Mutations in a helical minibinder against a CheY-like receiver domain

The surface this binder covered was one face of a target helix, together with the neighbouring loops and the start of another helix. It was largely aliphatic, with a lysine and an arginine along one edge. The target was a Chloroflexota response regulator containing a CheY-like receiver domain and an HTH DNA-binding domain, represented here by the receiver domain. The binder had 68 residues and met it with two helices.

Target sequence: MKMIRVLIADDHALVRESVRAILANEGDIEIVATAGNGQEAIDLTASHHPDVVVMDISMPKMDGIHATEIIHSKQESTGIVILSMHVNAALIQQALRMGARGYVLKRQVTDELPKAIRAAYLGDVFLSSAIPASYLPR

Starting binder sequence: SAEEEREERELMRAAGELAIQFLDLVYRREENGDESPESDAKLRILSEDFEMVQSMLAALRRRMAASQ

Predicted starting complex, target first:
């Protein structure tokens, strides 16, 4: 059976392990690496070639958006799902322009992350249900 | 064995349920700025329970690997 190969990038160890435990209960998702910062995410994506990267991002810190842009520029087939606390049209549109295929609000991560990963794997864009559809770029 | 595989699935489900509660609390505390002793204690209990279940799962998997 083909597994969706996922890399998790988050600077909080128990958060990374919690996300791993949630995704491990999905029959089609495998965690192949974890990264504690944006640079590690870039490096591990290059060496592990995951299908999807889950990138925890904090604002105004741009480490995750910068990493997203670099990963997308080097491996366009890799789907990138952003995790964020922020519902902001300009930020969401910037993430999508930088190559993200998903933007999931952290408060909805437990319900929506597997769906976002599957969508990104298929080349689709996923936005958390709490994000107005009007925020999608034209 | 089938019994061990069932136990593994049960531990994985339990770990996932604790992980959901842990993440919901972590992110709710971040969103609300909640650093109360009550939520601190709940977070500590959830993290301890999650780590215990993960330890049990790891031990089971070592046993299963040894017996093939």
């Amino acid at each position: 059976m083909k597994m969706i190969r996922v890399l998790i990038a988050d600077d909080h160890a128990l958060v990374r392990e919690s996300v791993r435990a949630i995704l491990a209960n999905e029959g089609d998702i495998e965690i192949v690496a974890t990264a504690g910062n944006g640079q590690e995410a870039i490096d591990l994506t290059a060496s592990h070639h995951p299908d999807v990267v889950v990138m925890d991002i904090s604002m105004p810190k741009m480490d995750g958006i910068h990493a997203t842009e670099i990963i997308h520029s080097k491996q366009e087939s890799t789907g990138i799902v952003i995790l964020s606390m922020h519902v902001n049209a300009a930020l969401i549109q910037q993430a999508l322009r930088m190559g993200a295929r998903g933007y999931v609000l952290k408060r909805q991560v437990t319900d929506e992350l597997p769906k976002a990963i599957r969508a990104a794997y298929l080349g689709d864009v996923f936005l958390s249900s709490a994000i107005p559809a009007s925020y999608l770029p034209r | 064995s089938a019994e061990e595989e069932r136990e593994e699935r049960e531990l994985m489900r339990a770990a996932g349920e604790l992980a959901i509660q842990f993440l919901d609390l972590v992110y709710r505390r971040e969103e609300n700025g909640d650093e109360s002793p009550e939520s601190d204690a709940k977070l500590r209990i959830l993290s301890e329970d999650f780590e215990m279940v993960q330890s049990m799962l790891a031990a089971l998997r070592r046993r299963m690997a040894a017996s093939q």

Every effect was worked out by comparing modelled interfaces, so structures and outcomes alike were computed, not measured. All mutations were in the binder, and each mutant was made from and compared with the parent sequence, meaning the best design up to that point.

L23W was predicted to weaken binding greatly. In the parent sequence, L23 projected from the binder's first helix onto target V15, S18 and T110, in the middle of the covered surface. With tryptophan there, the binder could not be placed reliably on the target. The likely reason was that an indole ring needed more room than this spot offered.

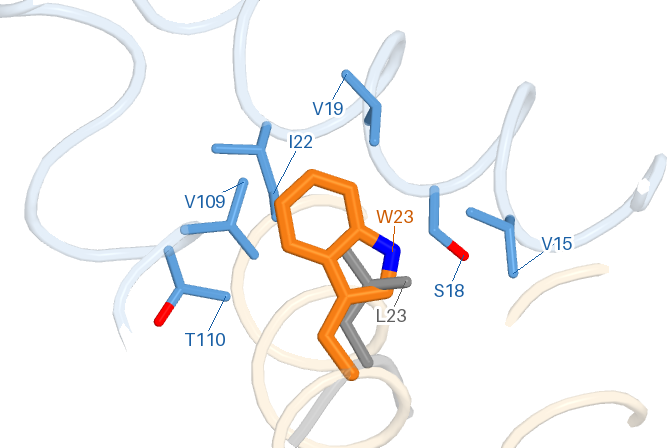
L23W laid onto the parent's pose, with the old side chain in gray, the new one in orange and target V15, S18, V19, I22, V109 and T110 in blue. Dashes in these pictures mark polar contacts in a single prediction; the discussion ignores those that don't recur across predictions.

With Q54H, predicted affinity decreased sharply. Q54, on the second helix, had no consistent contact with the target, and the histidine only grazed target A21. A rigid ring may have been harder to accommodate than a flexible amide, but the contacts did not account for so large a loss.

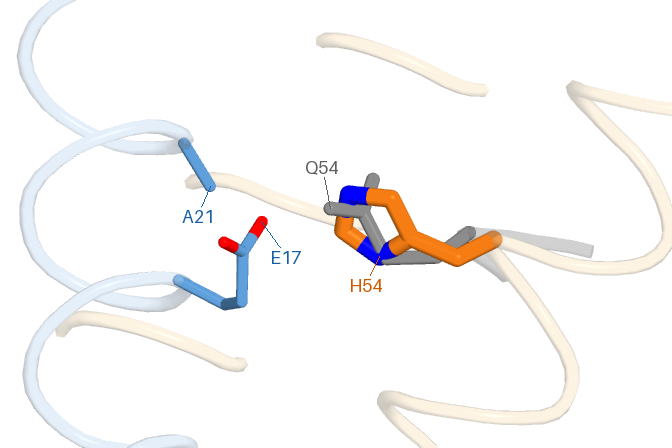
Q54H with target E17 and A21.

V26I left predicted affinity about where it was. Both side chains made only glancing contact from the first helix to target V15, so the extra carbon apparently had little to do. Binder F22 picked up a contact with target V15, to no evident benefit, and the valine was kept.

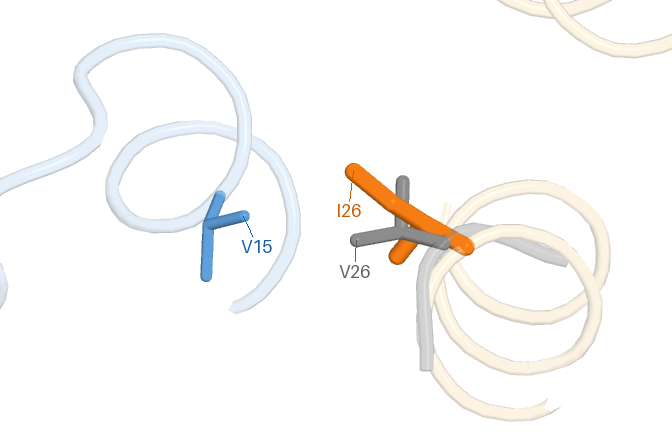
V26I beside target V15.

A19E was expected to hurt badly. The methyl group of A19, on the first helix, rested against target S18 and I22, and the glutamate mutant gave no dependable model of the complex. Alanine lets helices approach closely, and a long, charged side chain probably found neither space nor a compensating partner there.

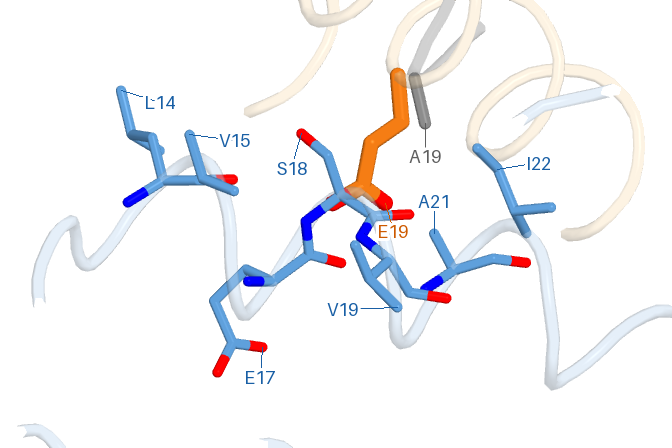
A19E superimposed on the parent's pose, among target residues including S18, V19, A21 and I22.

M52K was predicted to strengthen binding, and this mutant became the parent sequence. Neither methionine nor lysine at this second-helix position made lasting contact with the target, so the contacts did not explain the gain. Lysine generally suits a solvent-facing helical position, and an indirect effect on the binder's own structure was one possibility.

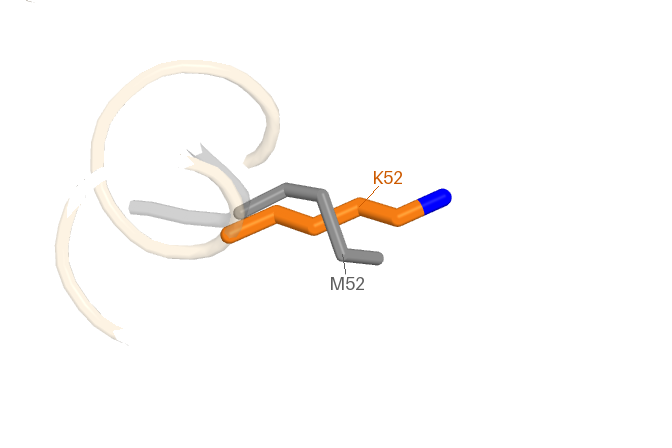
M52K, with no target residue near enough to be drawn.

Predicted affinity increased with F22I, which was carried forward alongside M52K. In the parent sequence, F22 on the first helix lay against target L14 and V15, whereas the isoleucine touched only L14. Binder Y27 now reached target V15, and binder D24 lost a hydrogen bond to target T110. The smaller side chain may have let the helix settle more comfortably while still covering the target's leucine.

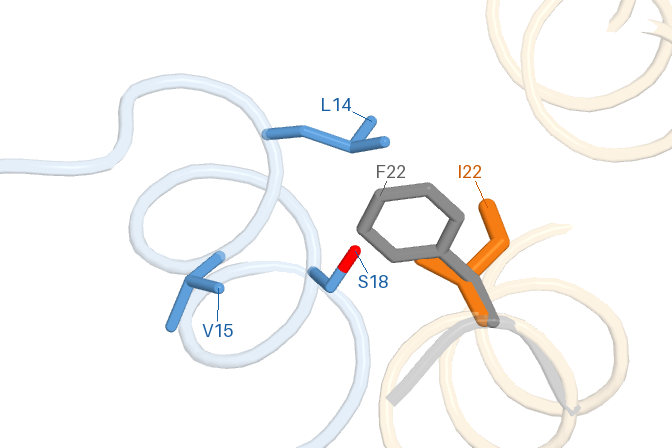
F22I with target L14, V15 and S18.

S47A made no appreciable difference to predicted binding and was not kept. Serine and alanine both sat against target L14 from the second helix, which suggested that the hydroxyl contributed little to this contact.

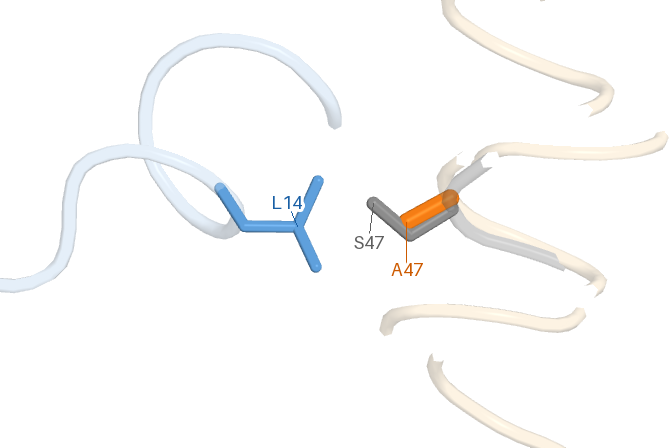
S47A next to target L14.

E30Y was expected to hurt. E30, near the end of the first helix, leaned on target M85 and formed a salt bridge with target K106. Tyrosine preserved the methionine contact but could not replace the charge pair. Binder Y27 gained a contact with target M85, while binder L23 and F50 lost theirs with target V19 and L14, respectively. The missing salt bridge was the simplest explanation, though looser packing may have added to it.

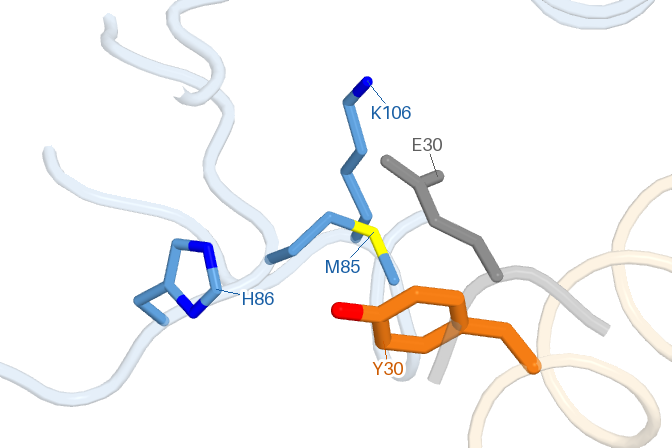
E30Y with target M85, H86 and K106.

Y27M decreased predicted affinity. The tyrosine, on the first helix, had spanned target V15, K106 and V109, whereas methionine retained only K106 of these and added target M85. One turn away, binder L23 also came off target V19, I22 and T110. The broad, rigid ring therefore seemed both to cover its own patch and to help keep the neighbouring leucine seated.

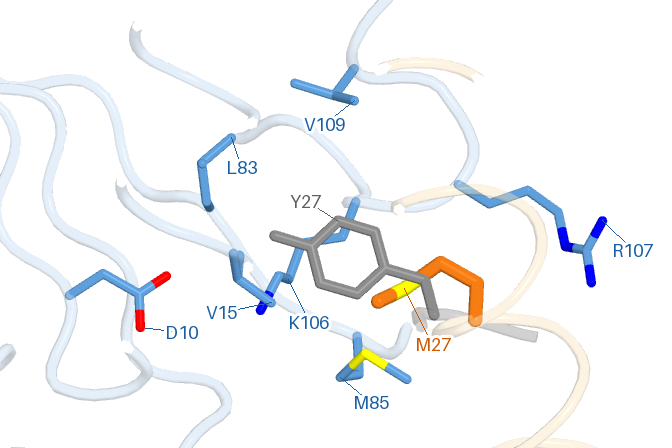
Y27M among target residues including V15, M85, K106 and V109.

For L23D, the prediction was much weaker binding. In this parent sequence, L23 was surrounded by target V15, S18, V19, I22 and T110, and with aspartate no reliable binding arrangement emerged. Aspartate is branched much like leucine but is smaller, so crowding was unlikely. More probably, stripping water from a carboxylate cost too much in such a nonpolar pocket.

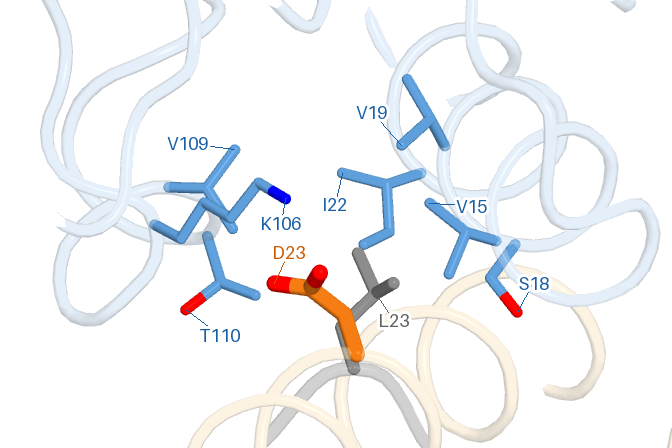
L23D overlaid on the parent's pose, with target residues including V15, S18, V19, I22 and T110.

M12W was predicted to weaken binding. M12, early in the first helix, rested on target A24 and made a backbone hydrogen bond with target N25. Tryptophan kept both interactions and also reached target A21, so the contacts offered no clear reason for the loss. Its bulk may have been awkward at this end of the interface, even though it touched more of the target.

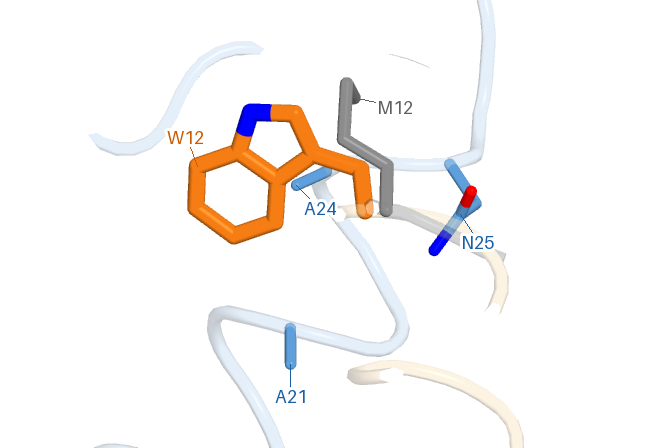
M12W with target A21, A24 and N25.

S47T was expected neither to help nor to hurt. Threonine met target L14 as serine had, although binder F50 lost its own contact with that leucine. Taken with the alanine mutant, this suggested that position 47 accepted several small side chains, and serine stayed.

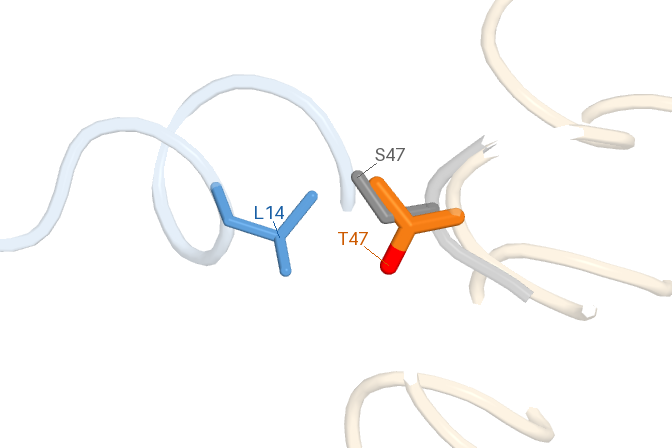
S47T beside target L14.

Predicted affinity decreased steeply with L23F. The ring held on to target V15 and V19 but gave up S18, I22 and T110, reaching target K106 and V109 instead. Binder Y27, in turn, left target V15 and V109 for M85 and R107. Phenylalanine appeared to spill into the tyrosine's space and displace it. Together with the tryptophan and aspartate mutants, this argued that the pocket needed leucine's size and shape as well as its hydrophobicity.

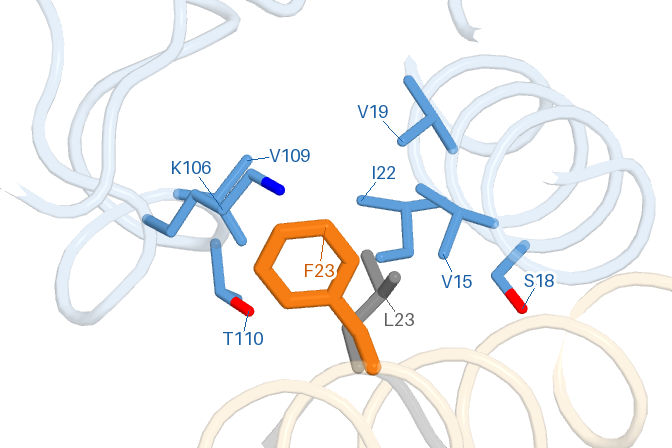
L23F with target V15, S18, V19, I22, K106, V109 and T110.

R13L had essentially no effect on predicted affinity and was set aside. From the first helix, arginine and leucine alike only brushed target N25, so a hydrophobic side chain presumably found little to bury itself against.

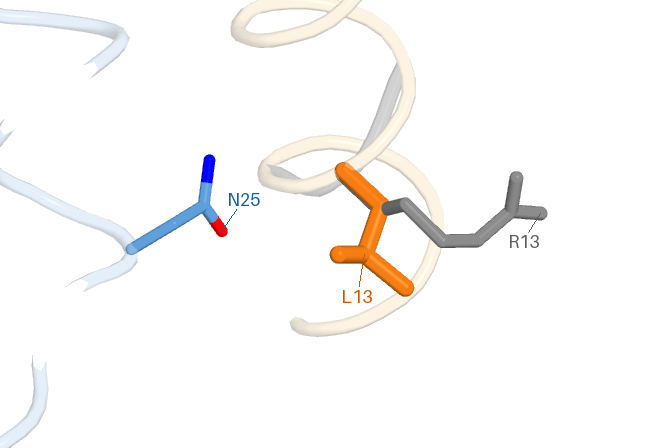
L13 and R13 of the R13L mutation near target N25.

R13K was predicted to leave binding much the same. Lysine kept the positive charge and the marginal contact with target N25, while binder F50 slipped off target L14 without apparent cost. Position 13 seemed indifferent to whether its charge was kept or removed, and arginine remained.

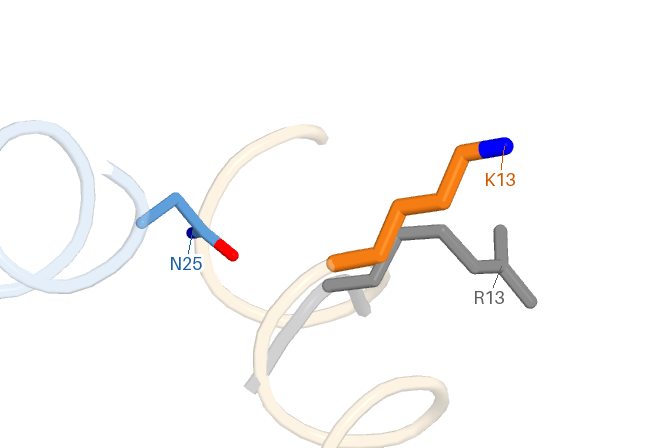
R13K near target N25.

F50V was expected to hurt binding. From the second helix, the phenyl ring had stretched across target L14, E17 and A21, whereas valine made no persistent contact at all. It was probably too short to bridge the gap. Since other mutants had lost the contact between F50 and target L14 without penalty, the ring's reach to target E17 and A21 may have mattered more.

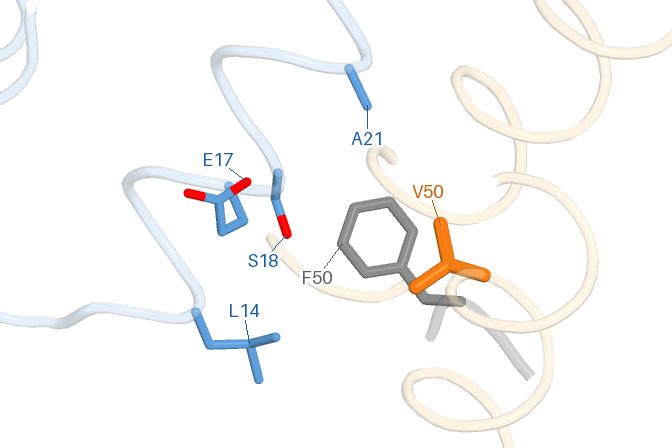
F50V with target L14, E17, S18 and A21.

With N32H, predicted affinity was effectively unchanged. Neither side chain engaged the target from this position at the end of the first helix, which fitted the neutral result, and asparagine was retained.

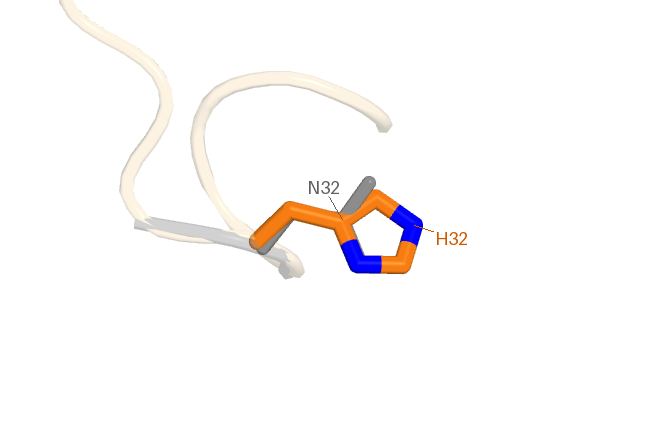
N32H, with no target residue close enough to appear.

A19N was predicted to weaken binding severely. Where alanine had fitted against target S18 and I22, asparagine left the binder without a trustworthy placement. Asparagine is neutral, so charge alone could not explain why both it and glutamate fared so poorly. A lack of room for a larger, polar side chain fitted both results.

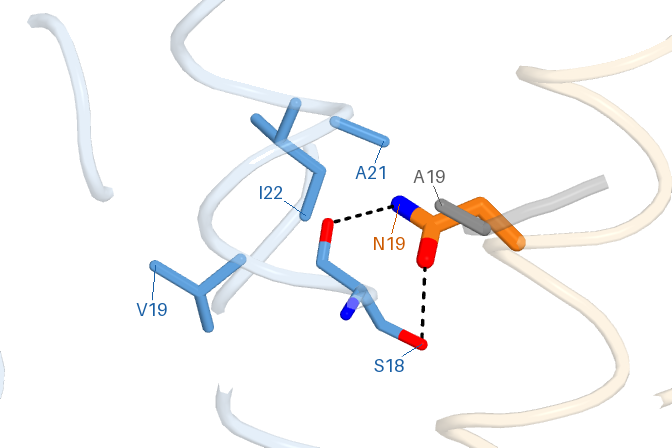
A19N laid onto the parent's pose, with target S18, V19, A21 and I22.

The best design overall was F22I+M52K. Its interface was modelled with confidence, and its predicted affinity was far higher than that of the starting binder.

Final binder sequence: SAEEEREERELMRAAGELAIQILDLVYRREENGDESPESDAKLRILSEDFEKVQSMLAALRRRMAASQ

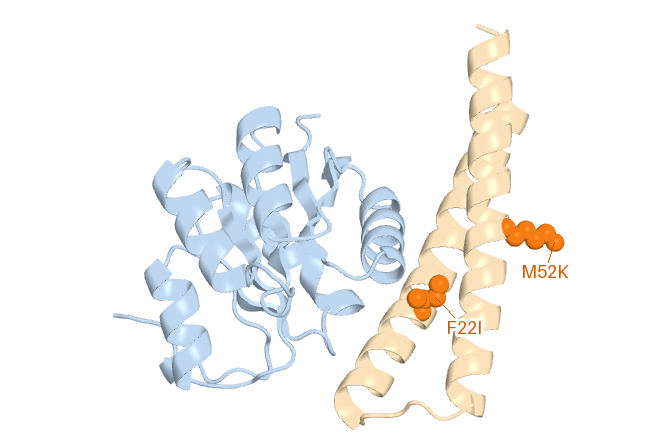
The whole final complex, with the target in pale blue, the binder in pale orange and the side chains of F22I+M52K as orange spheres.

For this target, the predictions favored a closely fitted nonpolar core on the binder's first helix. That meant a small alanine at 19 against target S18 and I22, a leucine at 23 in the pocket formed by target V15, S18, V19, I22 and T110, and a tyrosine at 27 across target V15, K106 and V109. At binder position 22, isoleucine was preferred to phenylalanine against target L14. Binder I20 also lay on target I22 and T110, though it was never varied.

Around that core, they favored methionine over tryptophan at binder position 12, a large ring at 50 to reach the target helix, and a glutamate at 30 to pair with target K106. Binder E31 made a similar, untested salt bridge with target R107. Lysine at 52 and glutamine at 54 were preferred for reasons the contacts did not reveal, while binder positions 13, 26, 32 and 47 tolerated the substitutions tried. The changes to avoid, by these predictions, were larger polar residues at 19, aromatic bulk or negative charge at 23 and histidine at 54, followed by loss of the rings at 27 and 50 or of the acid at 30.